# Fitting an antibody to a dynein light chain

The surface this antibody covers is largely a stretch of helix, rich in aspartate and glutamate and interspersed with hydrophobic side chains. It belongs to a dynein light chain from an Echinostomatoidea fluke, and the binder is an antibody Fv.

Target: MDETSAVVQGCTMSDEMLEDAVFTAAEAMEKFEQNRDVATYIKREFDRKHSETWHCIVGRDYGSFISHEAEHFVDFKSGDRAVLLYRTC

Starting design: VH: QVQLVQSGAEVKKPGSSVKVSCKASGGSSGTLGDSWVRQAPGQGLEWMGGIRRLLGLRNYAQKFQGRVTITADESTSTAYMELSSLRSEDTAVYYCARRYYYYLHNRRGAVWGQGTMVTVSS VL: QSVLTQPPSVSGAPGQRVTISCTGGNSKNEKWEPVHWYQQLPGAAPKLLIYGYNPDNSGVPDRFSGSQSGTSASLAITGLQADDEADYYCQSGDRKTKDPFFGGGTQLTVL

A model of the two together, with the target as the first chain:
């Protein structure tokens, strides 16, 4: 049974990288309550697995517009929280 | 470990349809997607279509567009592939394959069903 | 559509090293999705051998390894054994649609 519930809003990354993002976010949200801690966990895991430098925003109500490396961007909802994750040089 | 069990072999007439099932059992790994792949006698693997679970998308190879329908019943962990307007060249072994994410080990895998022989003859 | 080219056959003697190549069709300077390798023993369903995204090859004998660079991927088998005699398929994904596609397969014969 799949326990992860995610709605992808925008994505340029590979399926495998998207899967990492969604499952890492699910793990982070199980471990931490504060959005900052969730974002920190996701960012650090992605820096480790996919090379620096990643940036992550977690929240419920925000606007965003960012520049990112090609194929290194995802924006998704996990439950009632939005996760923005992207890489820059 | 996850196992995929497919429905049994079928003999079909040209112009008919076949629906093959693929049931997952064992394990609790996260499911990432399903693919259907066929192999005609003595030939290689040919992707027909699949489901990308995180995006909720069903994609089909252009060759099969309009003839193949892939569905899933999450309550029974069963995927289905239906191929219509069968021809003799559709004679093949039909495989389901499922990709998994091993949550605590940060690893991925894929498991294949045993295959379903579909023979189309007049 | 995208094409992966494999040699139709390769052979080696027991104990030797063989490689099976997998090259992208007419791609030039294009990055492609991770390449996976499947082993199909005679009369059996394909079985995952190398998952291109995994950081390691846990659960696979060390003598199997995959590599990928540019438009080329390779499966290496060292210490060749009779039981390695099988068909080997590479598989990648379309950059745009992410649809998987397979190479034509390589028949490995152990002499």

Every structure and binding outcome here is a computer prediction, not a measurement. Numbering runs sequentially along each chain. Residues marked heavy or light are the antibody's, and unmarked ones are the target's. Each variant is built on the baseline, the best design so far, and compared with it.

## Variant 1

The edits are heavy Arg99 to Tyr, light Pro34 to Arg and light Lys98 to Asp. The original residues respectively form a salt bridge with Glu19, graze Glu16 and rest against Asp15.

When it comes to this trio, predicted binding gets much worse, and no reliable pose emerges. Removing positive charge beside Glu19 and adding negative charge beside Asp15 are both plausible causes.

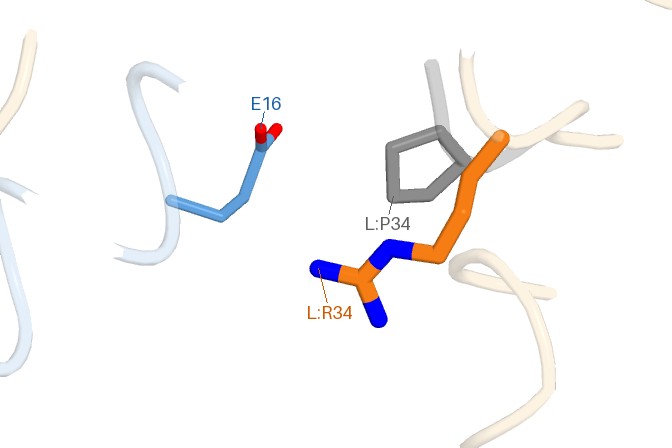
Light Pro34 to Arg overlaid on the baseline pose near Glu16, with the old side chain gray, the new one orange and target residues blue. In every panel, a dashed line is a polar contact in that particular model; some don't hold up in repeat predictions, and the text doesn't count them.

## Variant 2

Heavy Leu54, nestled against Leu18, Glu19 and Val22, goes to Val. Heavy Tyr101, which hydrogen-bonds to Asp20 and lies against Phe23, goes to Arg.

Introduced together, these edits are a predicted setback, with no dependable pose. Valine may be too short for the hydrophobic patch, and arginine gives up an aromatic ring.

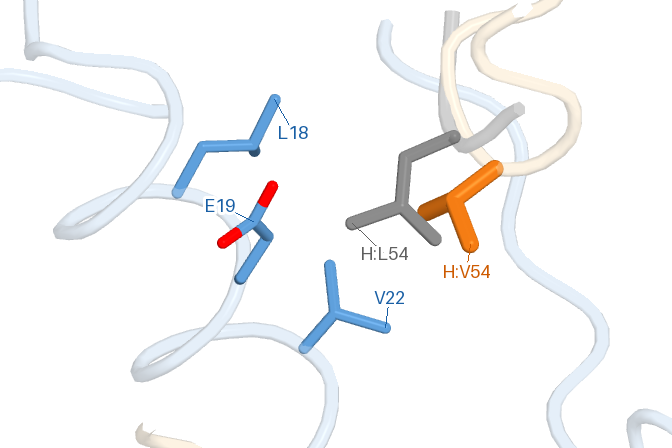
Heavy Leu54 to Val overlaid on the baseline pose, with Leu18, Glu19 and Val22.

## Variant 3

Heavy Arg52 to Phe replaces a salt-bridge partner of Asp15. Light Tyr53 to Glu replaces a residue that touches Glu16 and hydrogen-bonds to Asp20 and His50.

The direction of predicted binding is sharply downward, and the pose is uncertain. Phenylalanine cannot pair with a charge, while the new glutamate would probably be repelled by its acidic neighbors.

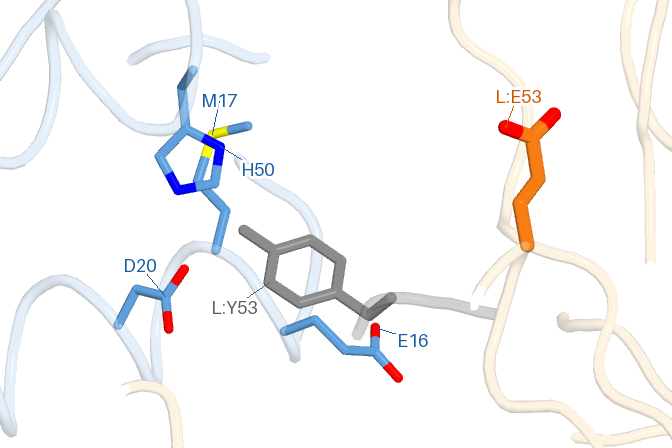
Light Tyr53 to Glu overlaid on the baseline pose, with Glu16, Asp20 and His50.

## Variant 4

This variant combines heavy Thr31 to Pro, light Arg95 to Ile and light Lys98 to Arg. The threonine has no lasting target contact, the arginine pairs with Glu71, and the lysine touches Asp15.

Predicted binding stays about where it was, and the baseline stands. The proline and isoleucine make no steady contact, while light Arg98 touches Ser14 and Asp15. Either the Glu71 salt bridge matters little or another edit offsets its loss.

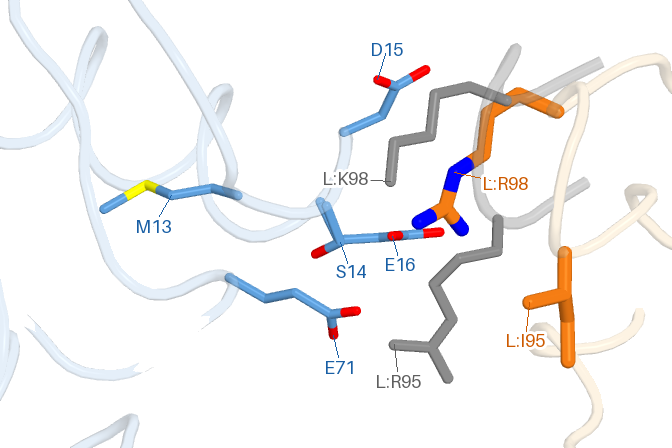
Light Lys98 to Arg and light Arg95 to Ile, with Ser14, Asp15 and Glu71.

## Variant 5

Heavy Leu54 goes to Ile beside Leu18, Glu19 and Val22. Heavy Tyr101, the partner of Asp20 and Phe23, goes to Trp.

The pair is a setback for modelled binding and yields no trustworthy pose. Both edits are conservative, so shape may matter here: isoleucine branches closer to the backbone, and tryptophan is bulkier and has no hydroxyl.

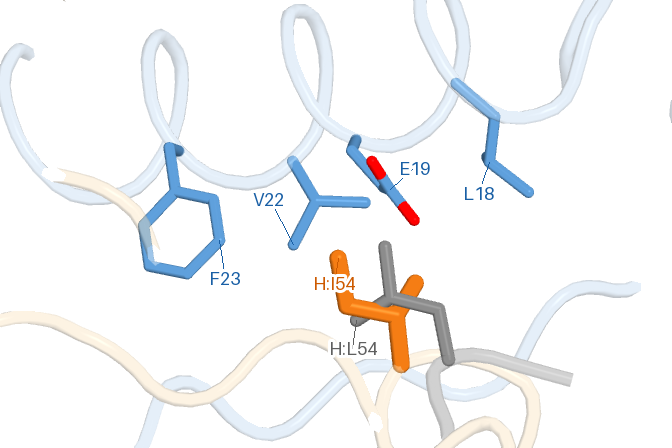
Heavy Leu54 to Ile, with Leu18, Glu19, Val22 and Phe23.

## Variant 6

Heavy Tyr103, lying against Phe23 and Glu27, goes to Phe. Heavy Arg108, which bridges Glu19 and Asp20 and hydrogen-bonds to the Glu16 backbone, goes to Val.

Predicted binding heads steeply downward, with no settled pose. The arginine edit is the likelier cause, since valine can replace none of those polar interactions.

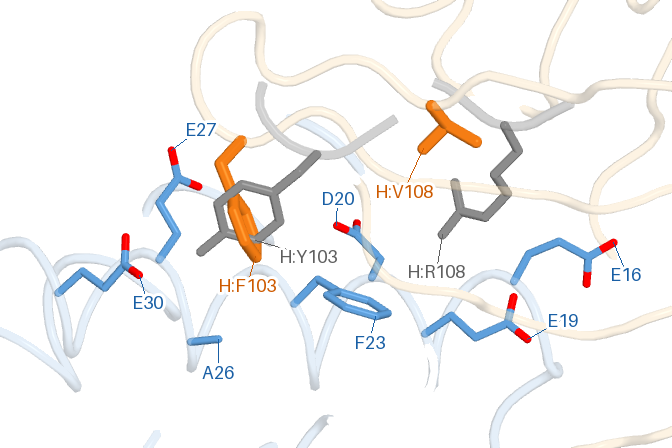
Heavy Tyr103 to Phe and heavy Arg108 to Val, with Glu16, Glu19, Asp20, Phe23 and Glu27.

## Variant 7

Heavy Gly56, with no steady target contact, goes to Arg. Light Lys98, against Asp15, also goes to Arg.

With these edits, predicted binding gets better, and both enter the baseline. Heavy Arg56 hydrogen-bonds to the backbone of Thr4 and Ala6, and light Arg98 touches Ser14 and Asp15. The light edit also appeared in neutral variant 4, which hints, without proving it, that the new reach toward the target's N-terminus matters more.

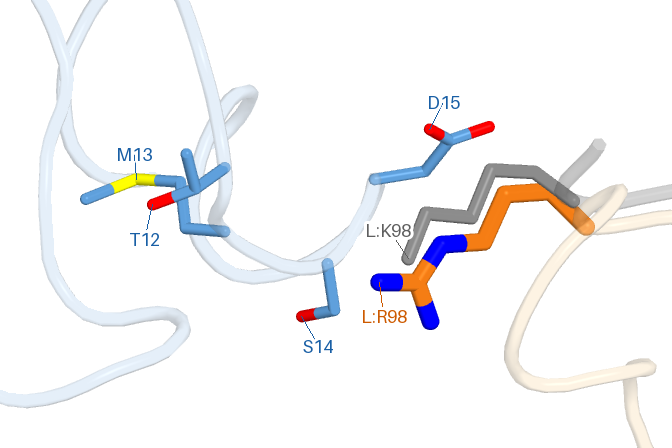
Light Lys98 to Arg, with Met13, Ser14 and Asp15.

## Variant 8

The edits are heavy Tyr103 to Lys and heavy Ala110 to Tyr. In this baseline the tyrosine leans on Glu27, and the alanine has no regular partner.

Together they are an improvement for predicted binding, and both are carried forward. Neither new side chain holds a steady contact, so the effect may be indirect. The pose shifts, bringing heavy Tyr101 to Asp2 and Thr4 and heavy Arg99 against Glu19. Heavy Leu55 leaves Val8, and heavy Arg108 loses its bond to the Glu16 backbone.

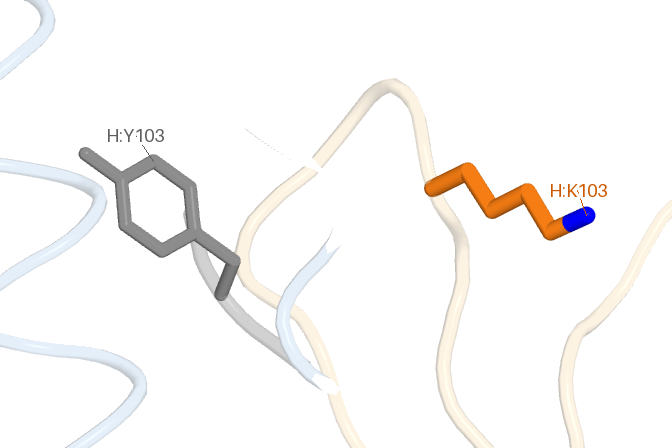
Heavy Tyr103 to Lys, with the old binder overlaid on the new pose and no target residue close enough to draw.

## Variant 9

Heavy Leu32, against Glu19 and Phe23, goes to Phe. Heavy Leu54, against Leu18, Glu19 and Val22, goes to Trp.

The predicted direction for binding is strongly downward. The tryptophan keeps the old contacts and adds Glu3, Thr4, Ala6 and Val8, but the phenylalanine loses steady contact. As the pose moves, heavy Arg56 lets go of Ala6, and heavy Tyr101 of Asp2 and Thr4. The larger rings may gain local contact at the expense of overall fit.

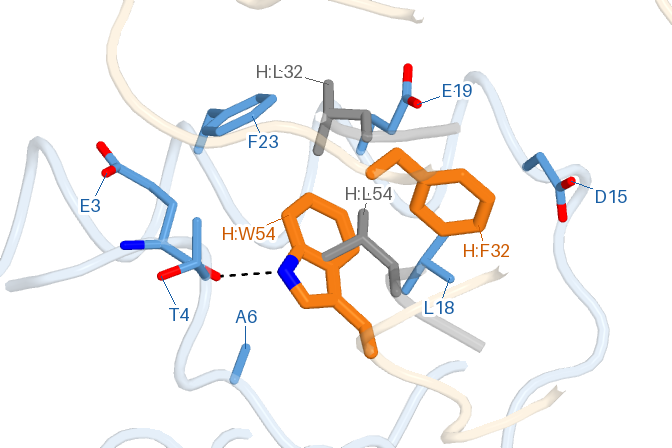
Heavy Leu54 to Trp and heavy Leu32 to Phe, with Thr4, Ala6, Leu18, Glu19 and Phe23.

## Variant 10

Light Tyr51, a framework residue touching Glu16 and hydrogen-bonding to Glu19, goes to Phe. Light Arg98, now bonded to the Met13 backbone and paired with Asp15, goes to Asp.

Here, computed binding gets far worse, and no pose is convincing. The variant removes a hydroxyl and, like variant 1, puts an acid beside Asp15, where repulsion is likely.

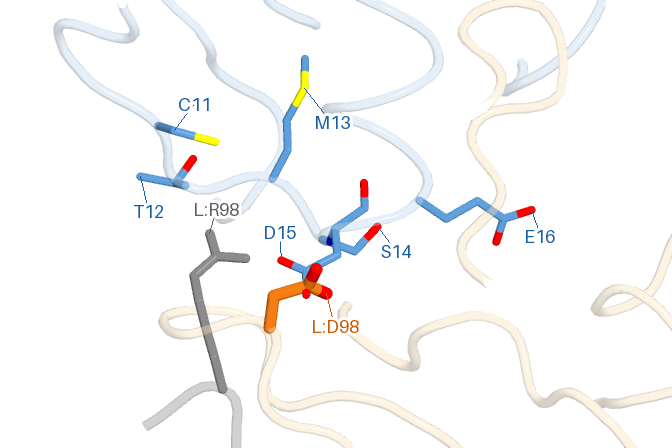
Light Arg98 to Asp overlaid on the baseline pose, with Met13, Ser14 and Asp15.

## Variant 11

Heavy Tyr101 goes to Asp, heavy Arg108 to Trp and light Tyr51 to Leu. The first contacts Asp2, Thr4 and Phe23, the second Glu19, Asp20 and Phe23, and the third Glu16 and Glu19.

This combination is a major predicted setback, leaving the pose unresolved. It probably strips too many partners from the acidic helix while adding another negative charge.

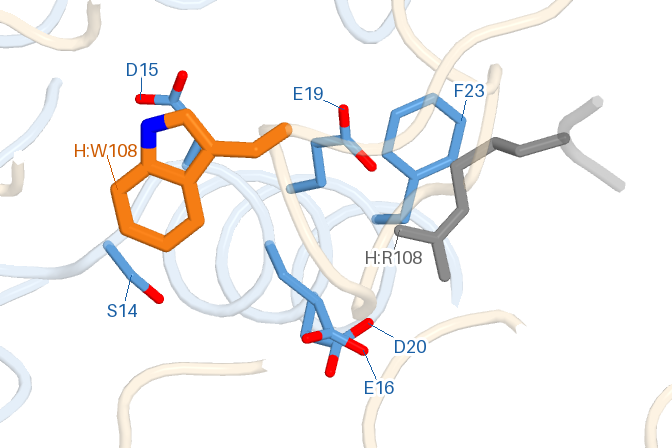
Heavy Arg108 to Trp overlaid on the baseline pose, with Glu19, Asp20 and Phe23.

## Variant 12

Heavy Tyr101, which contacts Asp2, Thr4 and Phe23, goes to Arg. Light Gly52, just brushing Glu16, goes to Leu.

Modelled binding moves sharply downward. The arginine keeps Phe23 and forms a salt bridge with Glu3, while the leucine finds no steady partner. In the shifted pose, heavy Arg99 and heavy Arg108 no longer press against Glu19, and light Tyr51 moves its hydrogen bond from Glu19 to Glu16. The new bridge may not repay that looser hold on Glu19.

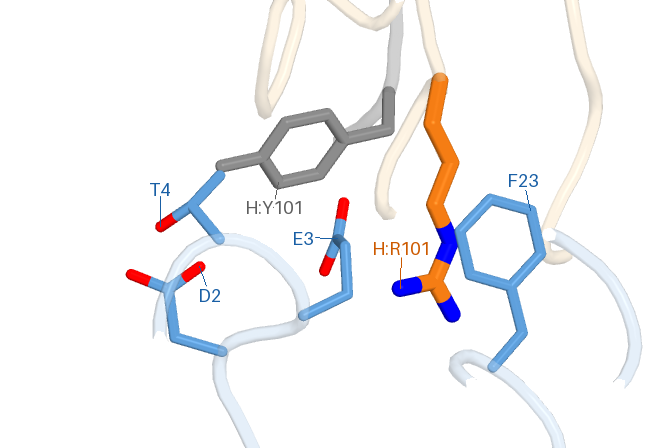
Heavy Tyr101 to Arg, with Asp2, Glu3, Thr4 and Phe23.

## Variant 13

Heavy Leu55, resting on Leu18, goes to Phe. Light Arg95, paired with Glu71, goes to Glu.

For this pair, predicted binding gets much worse. The phenylalanine adds Ala6 and Val8, but the glutamate makes no lasting contact. The pose shifts, costing heavy Arg56 its bond to Ala6 and heavy Tyr101 its bond to Asp2. Extra bulk or repulsion from Glu71 could be responsible.

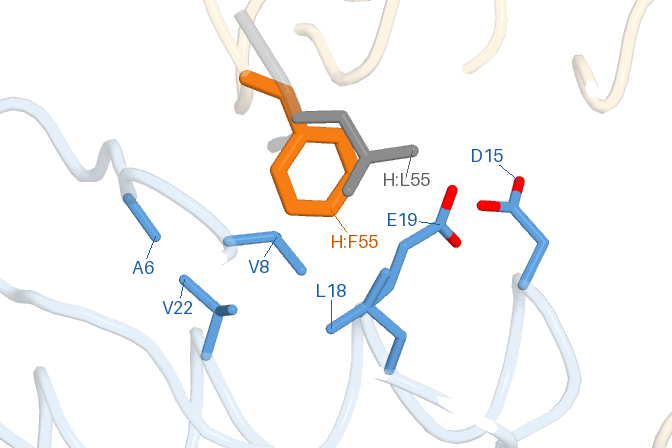
Heavy Leu55 to Phe, with Ala6, Val8 and Leu18, and the old binder overlaid on the new pose.

## Variant 14

The edits are heavy Arg52 to Tyr, heavy Arg99 to Lys and light Pro34 to Ser. The arginines pair with Asp15 and Glu19 respectively, and the proline now sits against Ser14 and Glu16.

The three are a predicted improvement for binding and join the baseline. Heavy Tyr52 lies along Asp15 and Glu19, hydrogen-bonding to the backbone of the first and to the second. Heavy Lys99 preserves the Glu19 bridge, and light Ser34 hydrogen-bonds to Glu16. Elsewhere, heavy Lys103 pairs with Glu3 and the contacts lost in variant 8 return, though a few others fade. Well-placed hydroxyls seem to suit these acids, but no edit can be credited alone.

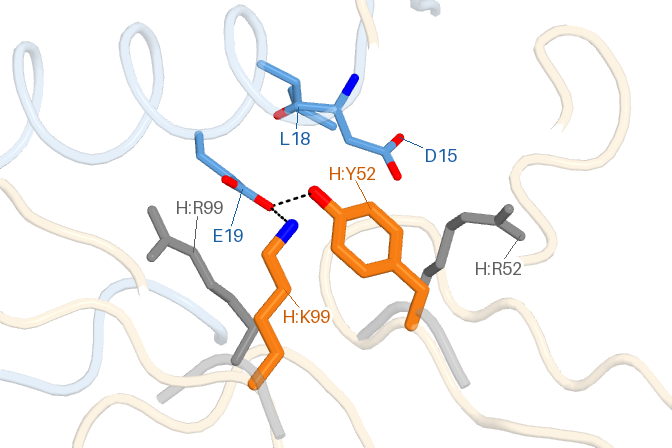
Heavy Arg52 to Tyr and heavy Arg99 to Lys, with Asp15, Leu18 and Glu19.

## Variant 15

Heavy Gly30, which has no steady contact, goes to Ile. Light Arg95, the partner of Glu71, goes to Val.

The direction for computed binding is steeply downward. The isoleucine only skims Asp2 and Glu3, the valine touches Ser14, and a shift in pose takes heavy Leu54 off Thr4. Since variant 4 tolerated losing the Glu71 bridge, the glycine's flexibility may be the greater loss.

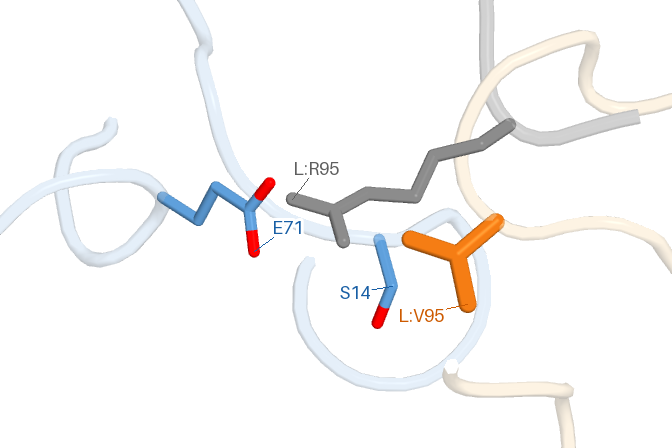
Light Arg95 to Val, with Ser14 and Glu71.

## Variant 16

Heavy Leu54, now against Thr4, Leu18 and Glu19, goes to Arg. Heavy Arg108, gripping Glu16, Glu19 and Asp20, goes to Tyr, as does light Arg95 beside Glu71.

With this set, predicted binding gets far worse. Heavy Arg54 only grazes the target, heavy Tyr108 holds just Asp20, and light Tyr95 rests on Met13 and Glu71. The pose moves, and heavy Tyr52 loses its bond to Glu19. Giving up both hydrophobic packing and salt bridges probably explains the drop.

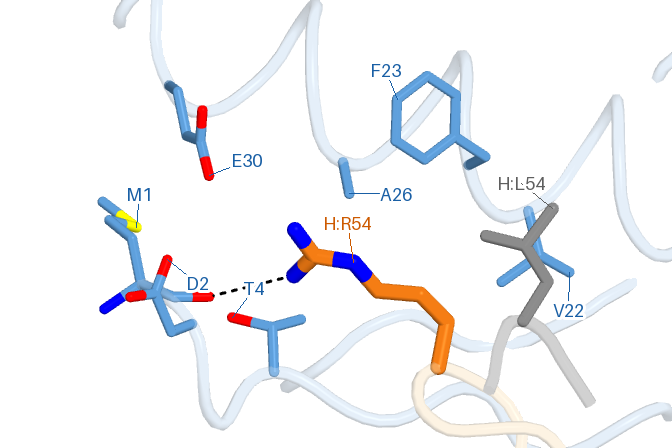
Heavy Leu54 to Arg, with Thr4, Val22 and Phe23, and the old binder overlaid on the new pose.

## Variant 17

Heavy Tyr101, against Phe23, goes to Arg. Heavy Arg108, bridging Glu19 and Asp20, goes to Lys, and light Arg95, paired with Glu71, goes to Ile.

These edits are a setback for expected binding. Heavy Arg101 still touches Phe23, and light Ile95 meets Ser14. Heavy Lys108 pairs with Glu16 and Glu19 but loses Asp20 and the bond to the Glu16 backbone. Charge alone may not replace arginine's broad hydrogen-bonding head.

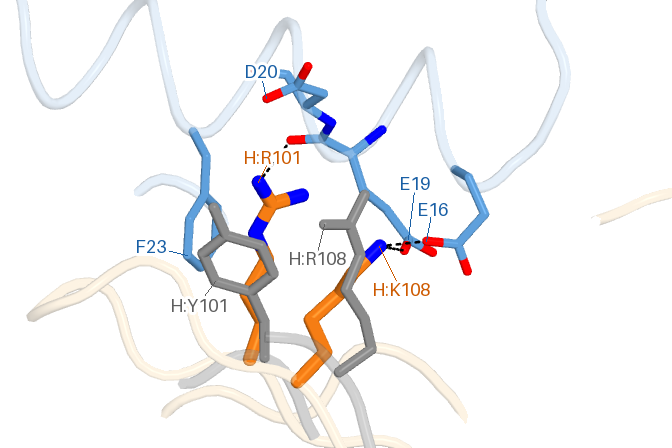
Heavy Arg108 to Lys and heavy Tyr101 to Arg, with Glu16, Glu19, Asp20 and Phe23.

## Variant 18

Heavy Gly30, without a steady partner, goes to Ile. Heavy Tyr52, along Asp15 and Glu19, goes back to Arg, and heavy Arg108, on Glu16, Glu19 and Asp20, goes to Ser.

Predicted binding moves downward. The isoleucine settles on Thr4 and Phe23, the arginine pairs with Asp15, and the serine hydrogen-bonds only to Glu19. Light His36 takes over the Glu16 bond from light Ser34. The gains apparently fail to cover the thinner network around Glu19 and Asp20.

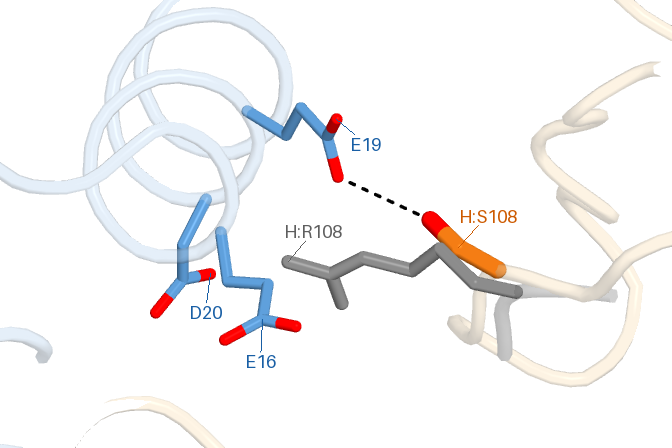
Heavy Arg108 to Ser, with Glu16, Glu19 and Asp20.

## What this target wants

The best design is variant 14, which includes the edits from variants 7 and 8. It is predicted to bind far better than the start, with a confidently modelled interface.

Final design: VH: QVQLVQSGAEVKKPGSSVKVSCKASGGSSGTLGDSWVRQAPGQGLEWMGGIYRLLRLRNYAQKFQGRVTITADESTSTAYMELSSLRSEDTAVYYCARKYYYKLHNRRGYVWGQGTMVTVSS VL: QSVLTQPPSVSGAPGQRVTISCTGGNSKNEKWESVHWYQQLPGAAPKLLIYGYNPDNSGVPDRFSGSQSGTSASLAITGLQADDEADYYCQSGDRKTRDPFFGGGTQLTVL

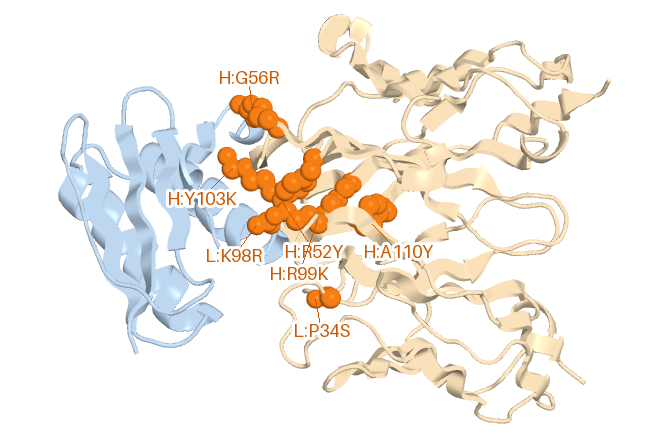
The final complex, with the target pale blue, the binder pale orange and side chains that differ from the start as orange spheres.

The predictions favor positive charges and hydroxyls around Asp15, Glu16, Glu19 and Asp20. Heavy Arg108 sits at the center, and every variant replacing it fares worse, though always alongside other edits. Heavy Lys99 and light Arg98 add salt bridges, while heavy Tyr52, light Ser34 and light Tyr53 supply hydrogen bonds.

On the hydrophobic side, the predictions favor leucines at heavy 32, 54 and 55 and tyrosine at heavy 101, together covering Val8, Leu18 and Phe23. At the edges they favor long, basic side chains: heavy Arg56 reaches the Ala6 backbone, and heavy Lys103 pairs with Glu3 and Glu30. Light Arg95 pairs with Glu71, though the case for needing it is weaker.

Because the edits come in groups, the warnings are inferences. The predictions argue against new acids facing this acidic surface, reshaping the leucines, and replacing heavy Gly30 with a bulky residue. They also disfavor extra local contacts that pull the rest of the antibody out of position.